# Changing a nanobody against Penicillium cutinase

A tyrosine in a surface loop of Penicillium cutinase offers a binder both an aromatic ring to lean on and a hydrogen-bonding group. Around it lie a short stretch of helix, a strand and several serine-rich loops. Our binder is a nanobody, numbered sequentially along its chain. Every complex here is a computer model, so each binding outcome is a prediction rather than a measurement.

Target: MVSKILTFSILAGSALAVPVEVDIEKRINCPGVHIFGARETSVSPGYGSSSTVVNGLLNAYSGSTAEPISYPACGGQSSCGSVSYSNSVAQGIAAVASAVNSYNTQCPSTKLVLVGYSQGGEIMDAALCGGGVPNQGYTNTAVQLSTSAVNMVKAAIFMGDPLYVAGLPYDVGTCAAGAYGLPYFLP

Starting nanobody: EVQLVESGGGLVQPGGSLRLSCAASGRTFSNYAFGWFRQAPGKGRELVASISADGTFRYYPDSVEGRFTISRDNAKRMVYLQMNSLRAEDTAVYYCAAEDTYVTKLIQKYWGQGTQVTVSS

The predicted pose of the binder on its target:
Amino acid sequence: MVSKILTFSILAGSALAVPVEVDIEKRINCPGVHIFGARETSVSPGYGSSSTVVNGLLNAYSGSTAEPISYPACGGQSSCGSVSYSNSVAQGIAAVASAVNSYNTQCPSTKLVLVGYSQGGEIMDAALCGGGVPNQGYTNTAVQLSTSAVNMVKAAIFMGDPLYVAGLPYDVGTCAAGAYGLPYFLP
Amino acid sequence: EVQLVESGGGLVQPGGSLRLSCAASGRTFSNYAFGWFRQAPGKGRELVASISADGTFRYYPDSVEGRFTISRDNAKRMVYLQMNSLRAEDTAVYYCAAEDTYVTKLIQKYWGQGTQVTVSS
């Protein structure tokens, strides 16, 4: 049942016939897997280059869903509204945290996958693994996702991530020293 | 699914202006990011403007930046392209495109049929 009408079943003592409306959480269809995609600098809003990996995951996990991270993805270019790279990163980290933490609240049993390309990987890396983005003046080194949201992230795939530590294998991923190495595979 | 119908194309002199419109039908207009693409004869289709689903982010390639402006009106289910300071090289068929940001199967674009813009003295 999907409804925009907030309906409560009133037991005993109510004569009103109201549309059956569960709390707001019941009208949300939570998938088994949800995928966040974050695009590279200075491309059209959406998934950017992460779309190839996101489409592969959507195909591999029937019933999964995806959404892009809404952030400037800019490096000062007029083509994207002249938002500086450092401001774009800061907004991007906040957007990742907001989207993922909100999804954790609404769908606490869903498995999450983060897919990022270039700046998109950087904002996800900083939000998931902490360590900030020192060369861009983002000094908050804390993990920006809630503990329960971090636990929901089952894979992170960051391609061309400026925070990536050279020499780590791409087939095995973990947060190391505030930077992400390589993805975990989903079960 | 979304269906897209463009209008507002025509003949205009260099330096002139046109406003293209894209009517979108479907239930989830607010879930779509929109873009305008153009295709000149013998060339590939190129992006000229795009706007995020929530309307907060726009993108323009260098060739049109400062001259073209994309906007959306969710209440009217309309997307617009304001084209100013038109040049002969802007002559093309212009297509409206949509991409659903809440995806269950495949990230893909949905296309309108196009509207001709001709810039000629």

At the start, the binder's CDR2 lies against the target's loops around Pro45 and Tyr71. CDR3 meets that central tyrosine, target Tyr47, along with the helix and strand. Each mutant is built on and compared with the working design, the best so far.

## Arginine 58 to isoleucine

This mutant is far less likely to bind, by the model, and has no reliable pose. Arg58 in CDR2 only grazes target Ser79 and Cys80, so lost contacts hardly explain the drop.

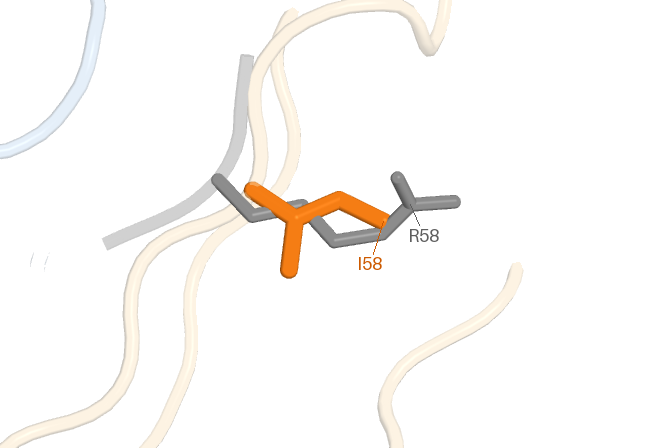
Arginine 58 to isoleucine, with no target residue near enough to draw; close-ups show old side chains in gray, new ones in orange and target residues in blue. Dashes in these pictures mark polar contacts in a single prediction; some don't hold up in repeat predictions, and the text doesn't count them.

## Serine 52 to tryptophan, phenylalanine 57 to methionine

The pair makes predicted binding much less likely, and the placement becomes uncertain. In CDR2, Ser52 sits against target Pro45, while Phe57 covers target Ser70, Tyr71 and Pro72. Tryptophan may crowd the proline, or methionine may be a poor substitute for a flat ring.

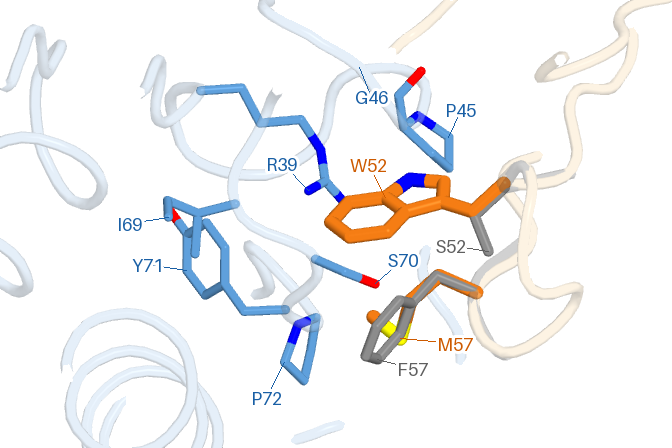
Serine 52 to tryptophan and phenylalanine 57 to methionine, overlaid on the earlier pose near target Pro45, Tyr71 and Pro72.

## Tyrosine 59 to methionine

By the model, this mutant is about as likely to bind. Tyr59 in CDR2 hydrogen-bonds to target Ser42's backbone and touches Ser42, Val43, Ser44 and Ser79. Methionine keeps only the packing with Ser42 and Val43. Elsewhere, binder Ser50 gains a hydrogen bond to target Ser44 and binder Tyr102 reaches target Lys26, perhaps compensating. Tyrosine stays.

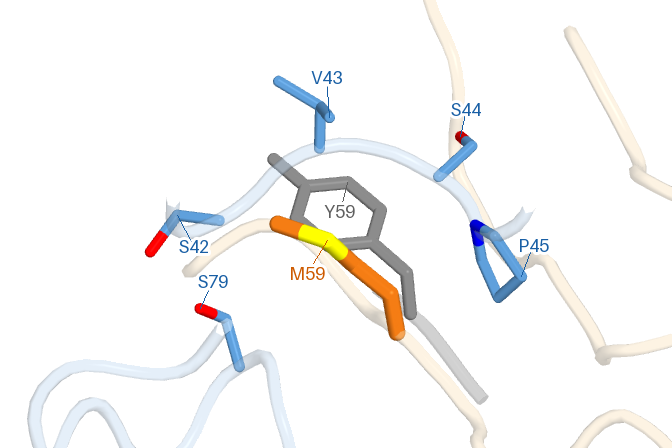
Tyrosine 59 to methionine beside target Ser42, Val43, Ser44 and Ser79.

## Glutamate 99 to tyrosine

Binding becomes far less likely in the model, which finds no convincing pose. Glu99 in CDR3 only brushes target Tyr47, and there may be no room for a ring.

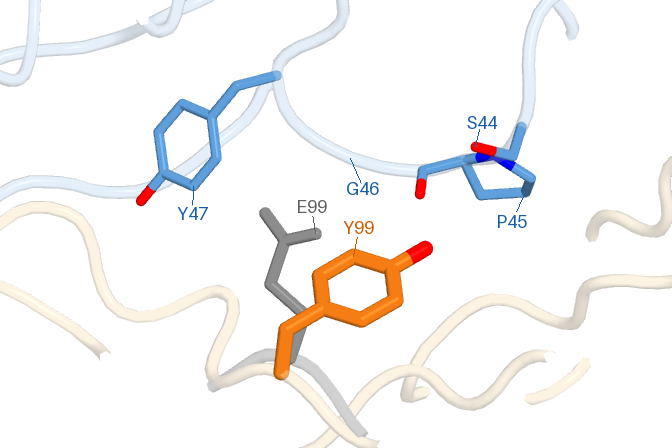
Glutamate 99 to tyrosine, overlaid on the earlier pose near target Pro45 and Tyr47.

## Valine 103 to leucine

The model rates this mutant much less likely to bind and cannot settle its position. Val103 in CDR3 rests against target Tyr47 and makes a backbone-to-backbone hydrogen bond with the strand at target Ala66. A longer side chain may push those backbones apart.

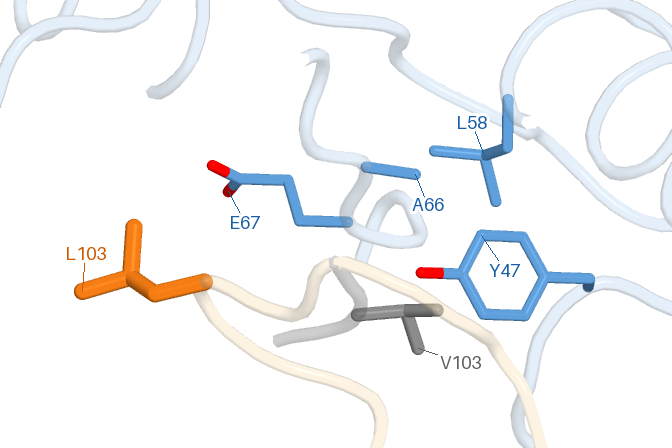
Valine 103 to leucine, overlaid on the earlier pose among target Tyr47, Leu58 and Ala66.

## Aspartate 100 to asparagine

This mutant is more likely to bind, by the model, and becomes the working design. Both side chains at this CDR3 position merely skim target Tyr47. Elsewhere, binder Ser50 gains a hydrogen bond to target Ser44, and binder Val103 reaches target Leu58. Removing a negative charge while keeping the shape may help the loop settle.

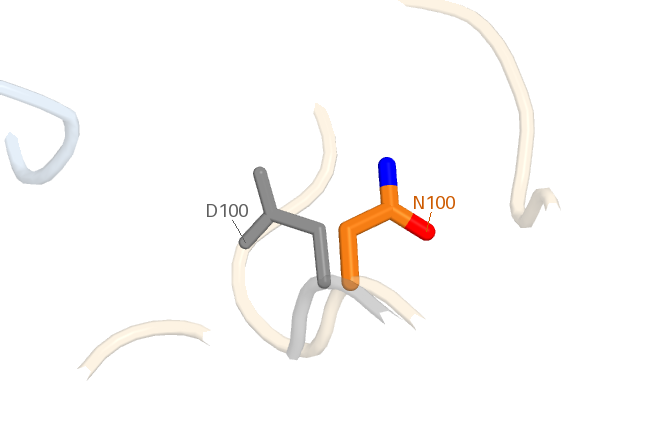
Aspartate 100 to asparagine, with no target residue near enough to draw.

## Aspartate 54 to phenylalanine, phenylalanine 57 to tyrosine

Together these leave the nanobody far less likely to bind, with no dependable modelled pose. Asp54 in CDR2 hydrogen-bonds to target Ser70, which a phenylalanine side chain cannot do. Tyrosine at 57 also adds a hydroxyl near target Pro72, so either change could be responsible.

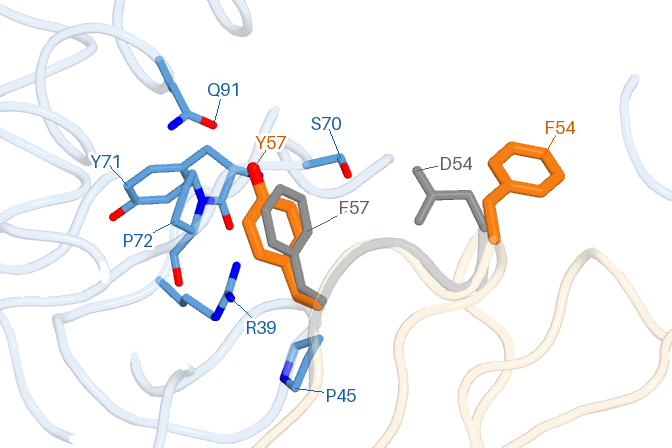
Aspartate 54 to phenylalanine and phenylalanine 57 to tyrosine, overlaid on the earlier pose near target Ser70, Tyr71 and Pro72.

## Tyrosine 102 to glutamate, valine 103 to isoleucine

The predicted chance of binding falls steeply, and no clear pose emerges. Binder Tyr102 lies against target Lys26 and Thr65, and Val103 against target Tyr47 and Leu58. Glutamate could complement the lysine but gives up the ring, while isoleucine adds bulk. Their effects cannot be separated.

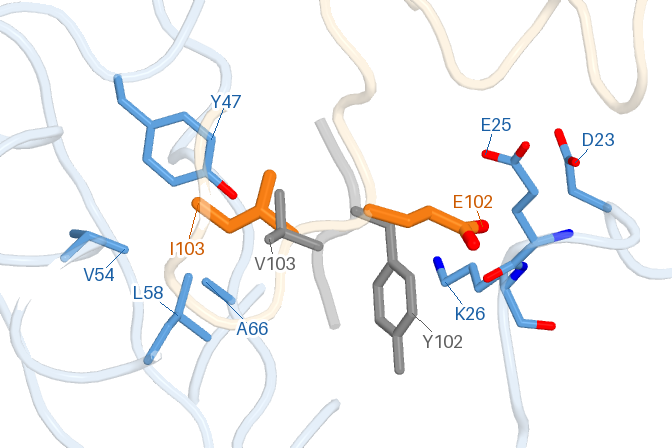
Tyrosine 102 to glutamate and valine 103 to isoleucine, overlaid on the earlier pose near target Lys26, Tyr47 and Leu58.

## Serine 50 to tryptophan, threonine 101 to valine

This mutant is much less likely to bind, by the model, and its placement is doubtful. Tryptophan puts a large ring where CDR2's Ser50 hydrogen-bonds to target Ser44. Thr101 in CDR3 touches target Pro68 and bonds through its backbone to target Tyr47. Valine keeps that shape but loses the hydroxyl, so either change may contribute.

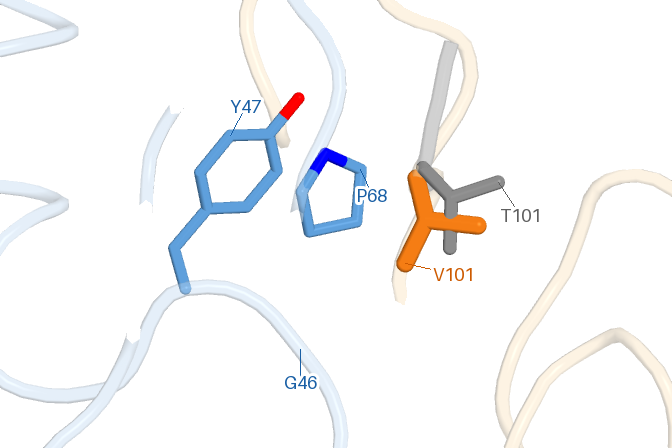
Threonine 101 to valine, overlaid on the earlier pose near target Gly46, Tyr47 and Pro68.

## Serine 50 to aspartate

Aspartate makes binding far less likely in the model, with no trustworthy pose. It could in principle hydrogen-bond to target Ser44 as serine does, but this spot may not accommodate the extra size or charge.

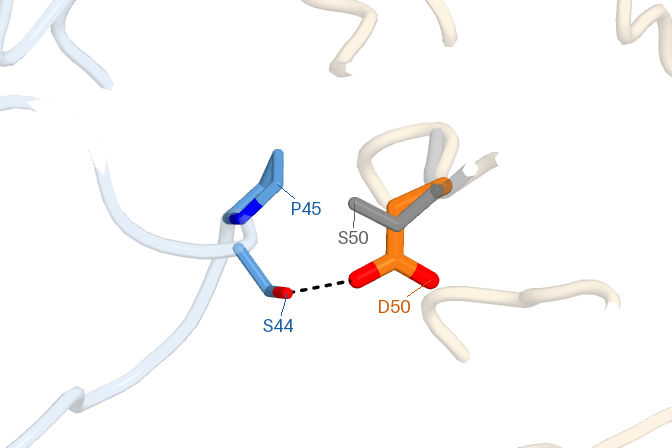
Serine 50 to aspartate beside target Ser44 and Pro45.

## Isoleucine 107 to valine

The model finds this mutant much less likely to bind and cannot place it reliably. Ile107 in CDR3 nestles among target Tyr47, Ser51, Val54 and Asn55, and its backbone hydrogen-bonds to Asn55. Valine is one carbon smaller and probably underfills that space.

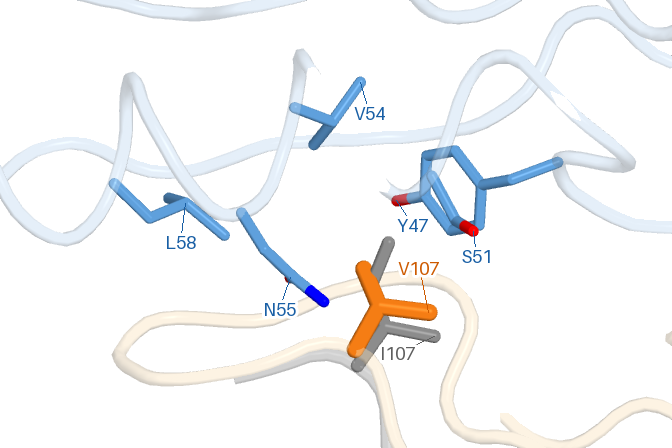
Isoleucine 107 to valine among target Tyr47, Ser51, Val54 and Asn55.

## Leucine 106 to isoleucine

Predicted binding is about as likely as before. Leu106 in CDR3 leans on target Asn55, whereas isoleucine only grazes Asn55 and Leu58, suggesting that this packing matters little. Leucine stays.

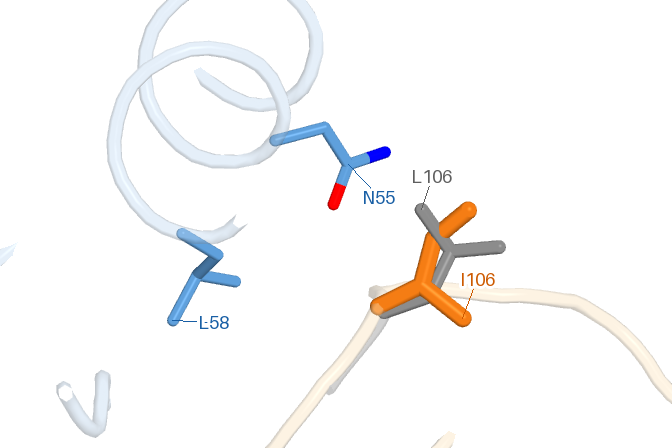
Leucine 106 to isoleucine beside target Asn55 and Leu58.

## Valine 103 to methionine

With methionine, the nanobody is far less likely to bind, by the model. The backbone bond to target Ala66 survives, but valine's packing with target Tyr47 and Leu58 goes, and binder Tyr102 shifts from target Thr65 to Glu67. As with leucine, a longer side chain seems to fit badly.

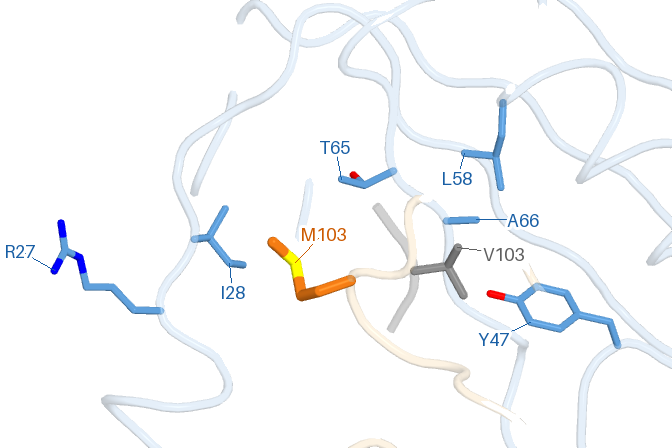
Valine 103 to methionine near target Tyr47, Leu58, Thr65 and Ala66.

## Tyrosine 59 to glutamine

This change makes modelled binding much less likely. Binder Tyr59 now touches target Ser42, Val43 and Ser79. Glutamine loses Ser79 but adds Pro45, Cys80 and a hydrogen bond to Val43's backbone, so the contacts alone don't explain the result. Since methionine is tolerated, the position may need a largely nonpolar side chain.

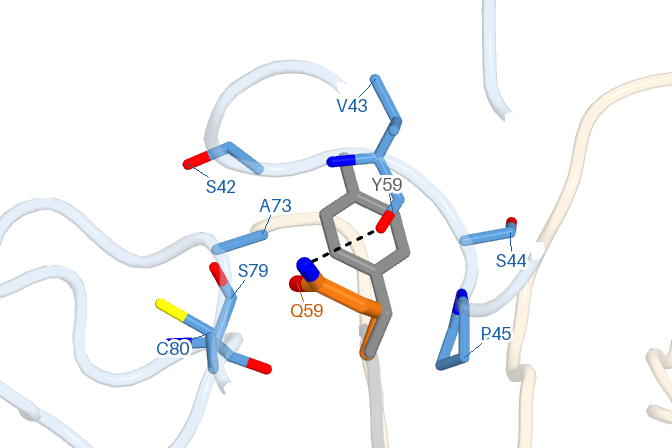
Tyrosine 59 to glutamine among target Ser42, Val43, Pro45, Ser79 and Cys80.

## Lysine 105 to glycine, leucine 106 to proline

The pair is more likely to bind, by the model, and joins Asn100 in the working design. In CDR3, position 105 skims target Leu58 before and after. Proline trades leucine's packing with target Asn55 for light contact with Asn55 and Leu58, while binder Val103's packing moves from target Tyr47 to Ala66. Glycine and proline may favor a useful turn, though neither can be credited alone.

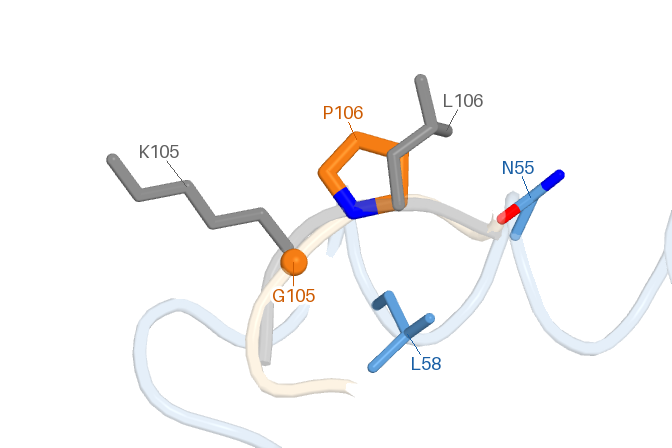
Lysine 105 to glycine and leucine 106 to proline beside target Asn55 and Leu58.

## Valine 103 to alanine, glycine 105 to lysine

The model sees this mutant as roughly equally likely to bind. Alanine keeps the backbone bond to target Ala66 but loses packing with Leu58 and Ala66. Lysine, like glycine, just brushes target Leu58. Binder Tyr102 and Thr104 lose touch with target His34 and Thr65, respectively. Shrinking position 103 seems tolerable in this combination, but Val103 and Gly105 stay.

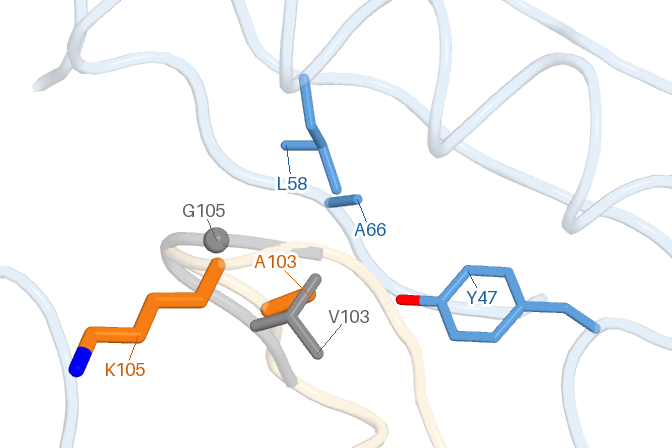
Valine 103 to alanine and glycine 105 to lysine near target Tyr47, Leu58 and Ala66.

## Threonine 101 to glycine, isoleucine 107 to proline

This mutant is far less likely to bind, by the model, and lacks a credible pose. Glycine removes the side chain that meets target Pro68. Proline replaces isoleucine's fit between target Tyr47 and the helix, and has no backbone NH to offer target Asn55. Either loss could matter.

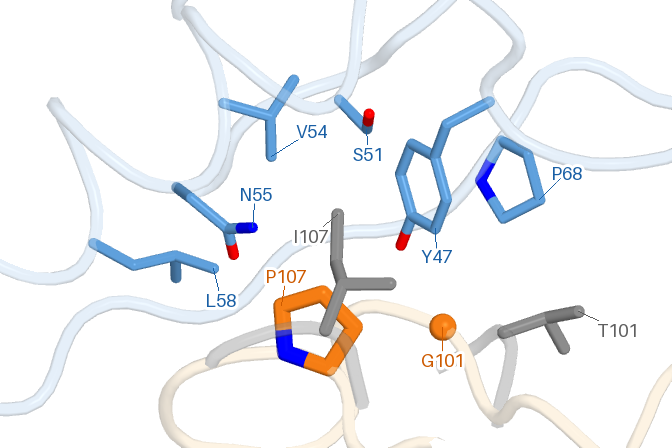
Threonine 101 to glycine and isoleucine 107 to proline, overlaid on the earlier pose near target Tyr47, Asn55 and Pro68.

## Aspartate 54 to threonine, phenylalanine 57 to asparagine

Binding is predicted to be much less likely, and the pose is unresolved. Threonine may not reproduce aspartate's hydrogen bond to target Ser70, and asparagine offers no ring for target Tyr71 and Pro72. Neither change is tested alone.

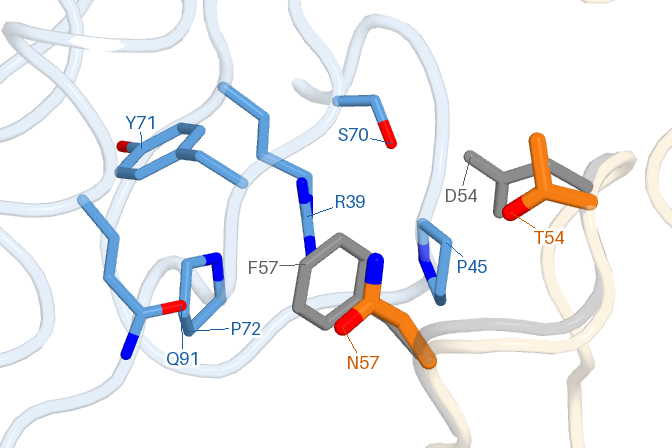
Aspartate 54 to threonine and phenylalanine 57 to asparagine, overlaid on the earlier pose near target Ser70, Tyr71 and Pro72.

## The resulting design and what the target wants

The best design carries aspartate 100 to asparagine, lysine 105 to glycine and leucine 106 to proline. By the model, it is far more likely to bind than the start, and its interface is confidently predicted.

Final nanobody: EVQLVESGGGLVQPGGSLRLSCAASGRTFSNYAFGWFRQAPGKGRELVASISADGTFRYYPDSVEGRFTISRDNAKRMVYLQMNSLRAEDTAVYYCAAENTYVTGPIQKYWGQGTQVTVSS

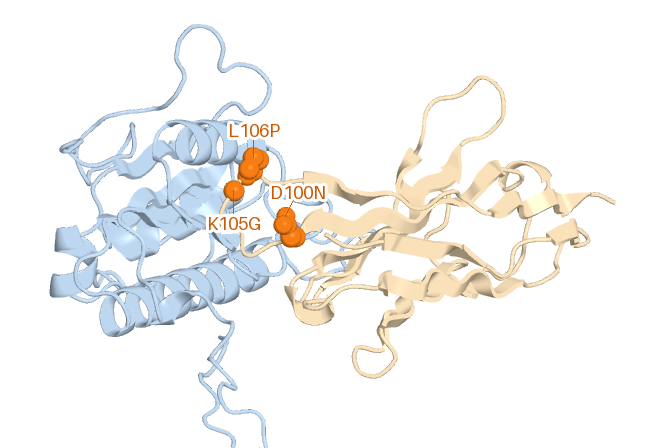
The final complex, with the target pale blue, the binder pale orange and the changed side chains as orange spheres.

In CDR3, the predictions favor isoleucine at 107, filling the space between target Tyr47 and the helix, and a small side chain at 103, whose backbone pairs with target Ala66. Thr101 and Tyr102 support these contacts, though both are changed only in pairs. The gains come at the margins, from neutral asparagine at 100 and glycine with proline at 105 and 106.

In CDR2, they favor serine at 50 for target Ser44, arginine at 58, and tyrosine or methionine at 59 against target Val43. Paired changes also suggest keeping Ser52 small, Asp54 for target Ser70, and Phe57 for target Tyr71 and Pro72. Framework Tyr60 and Glu65 meet target Ser79 and Ser78 but are untested.

The predictions argue against extra bulk at 99 or 103, aspartate at 50, glutamine at 59 and a shorter side chain at 107.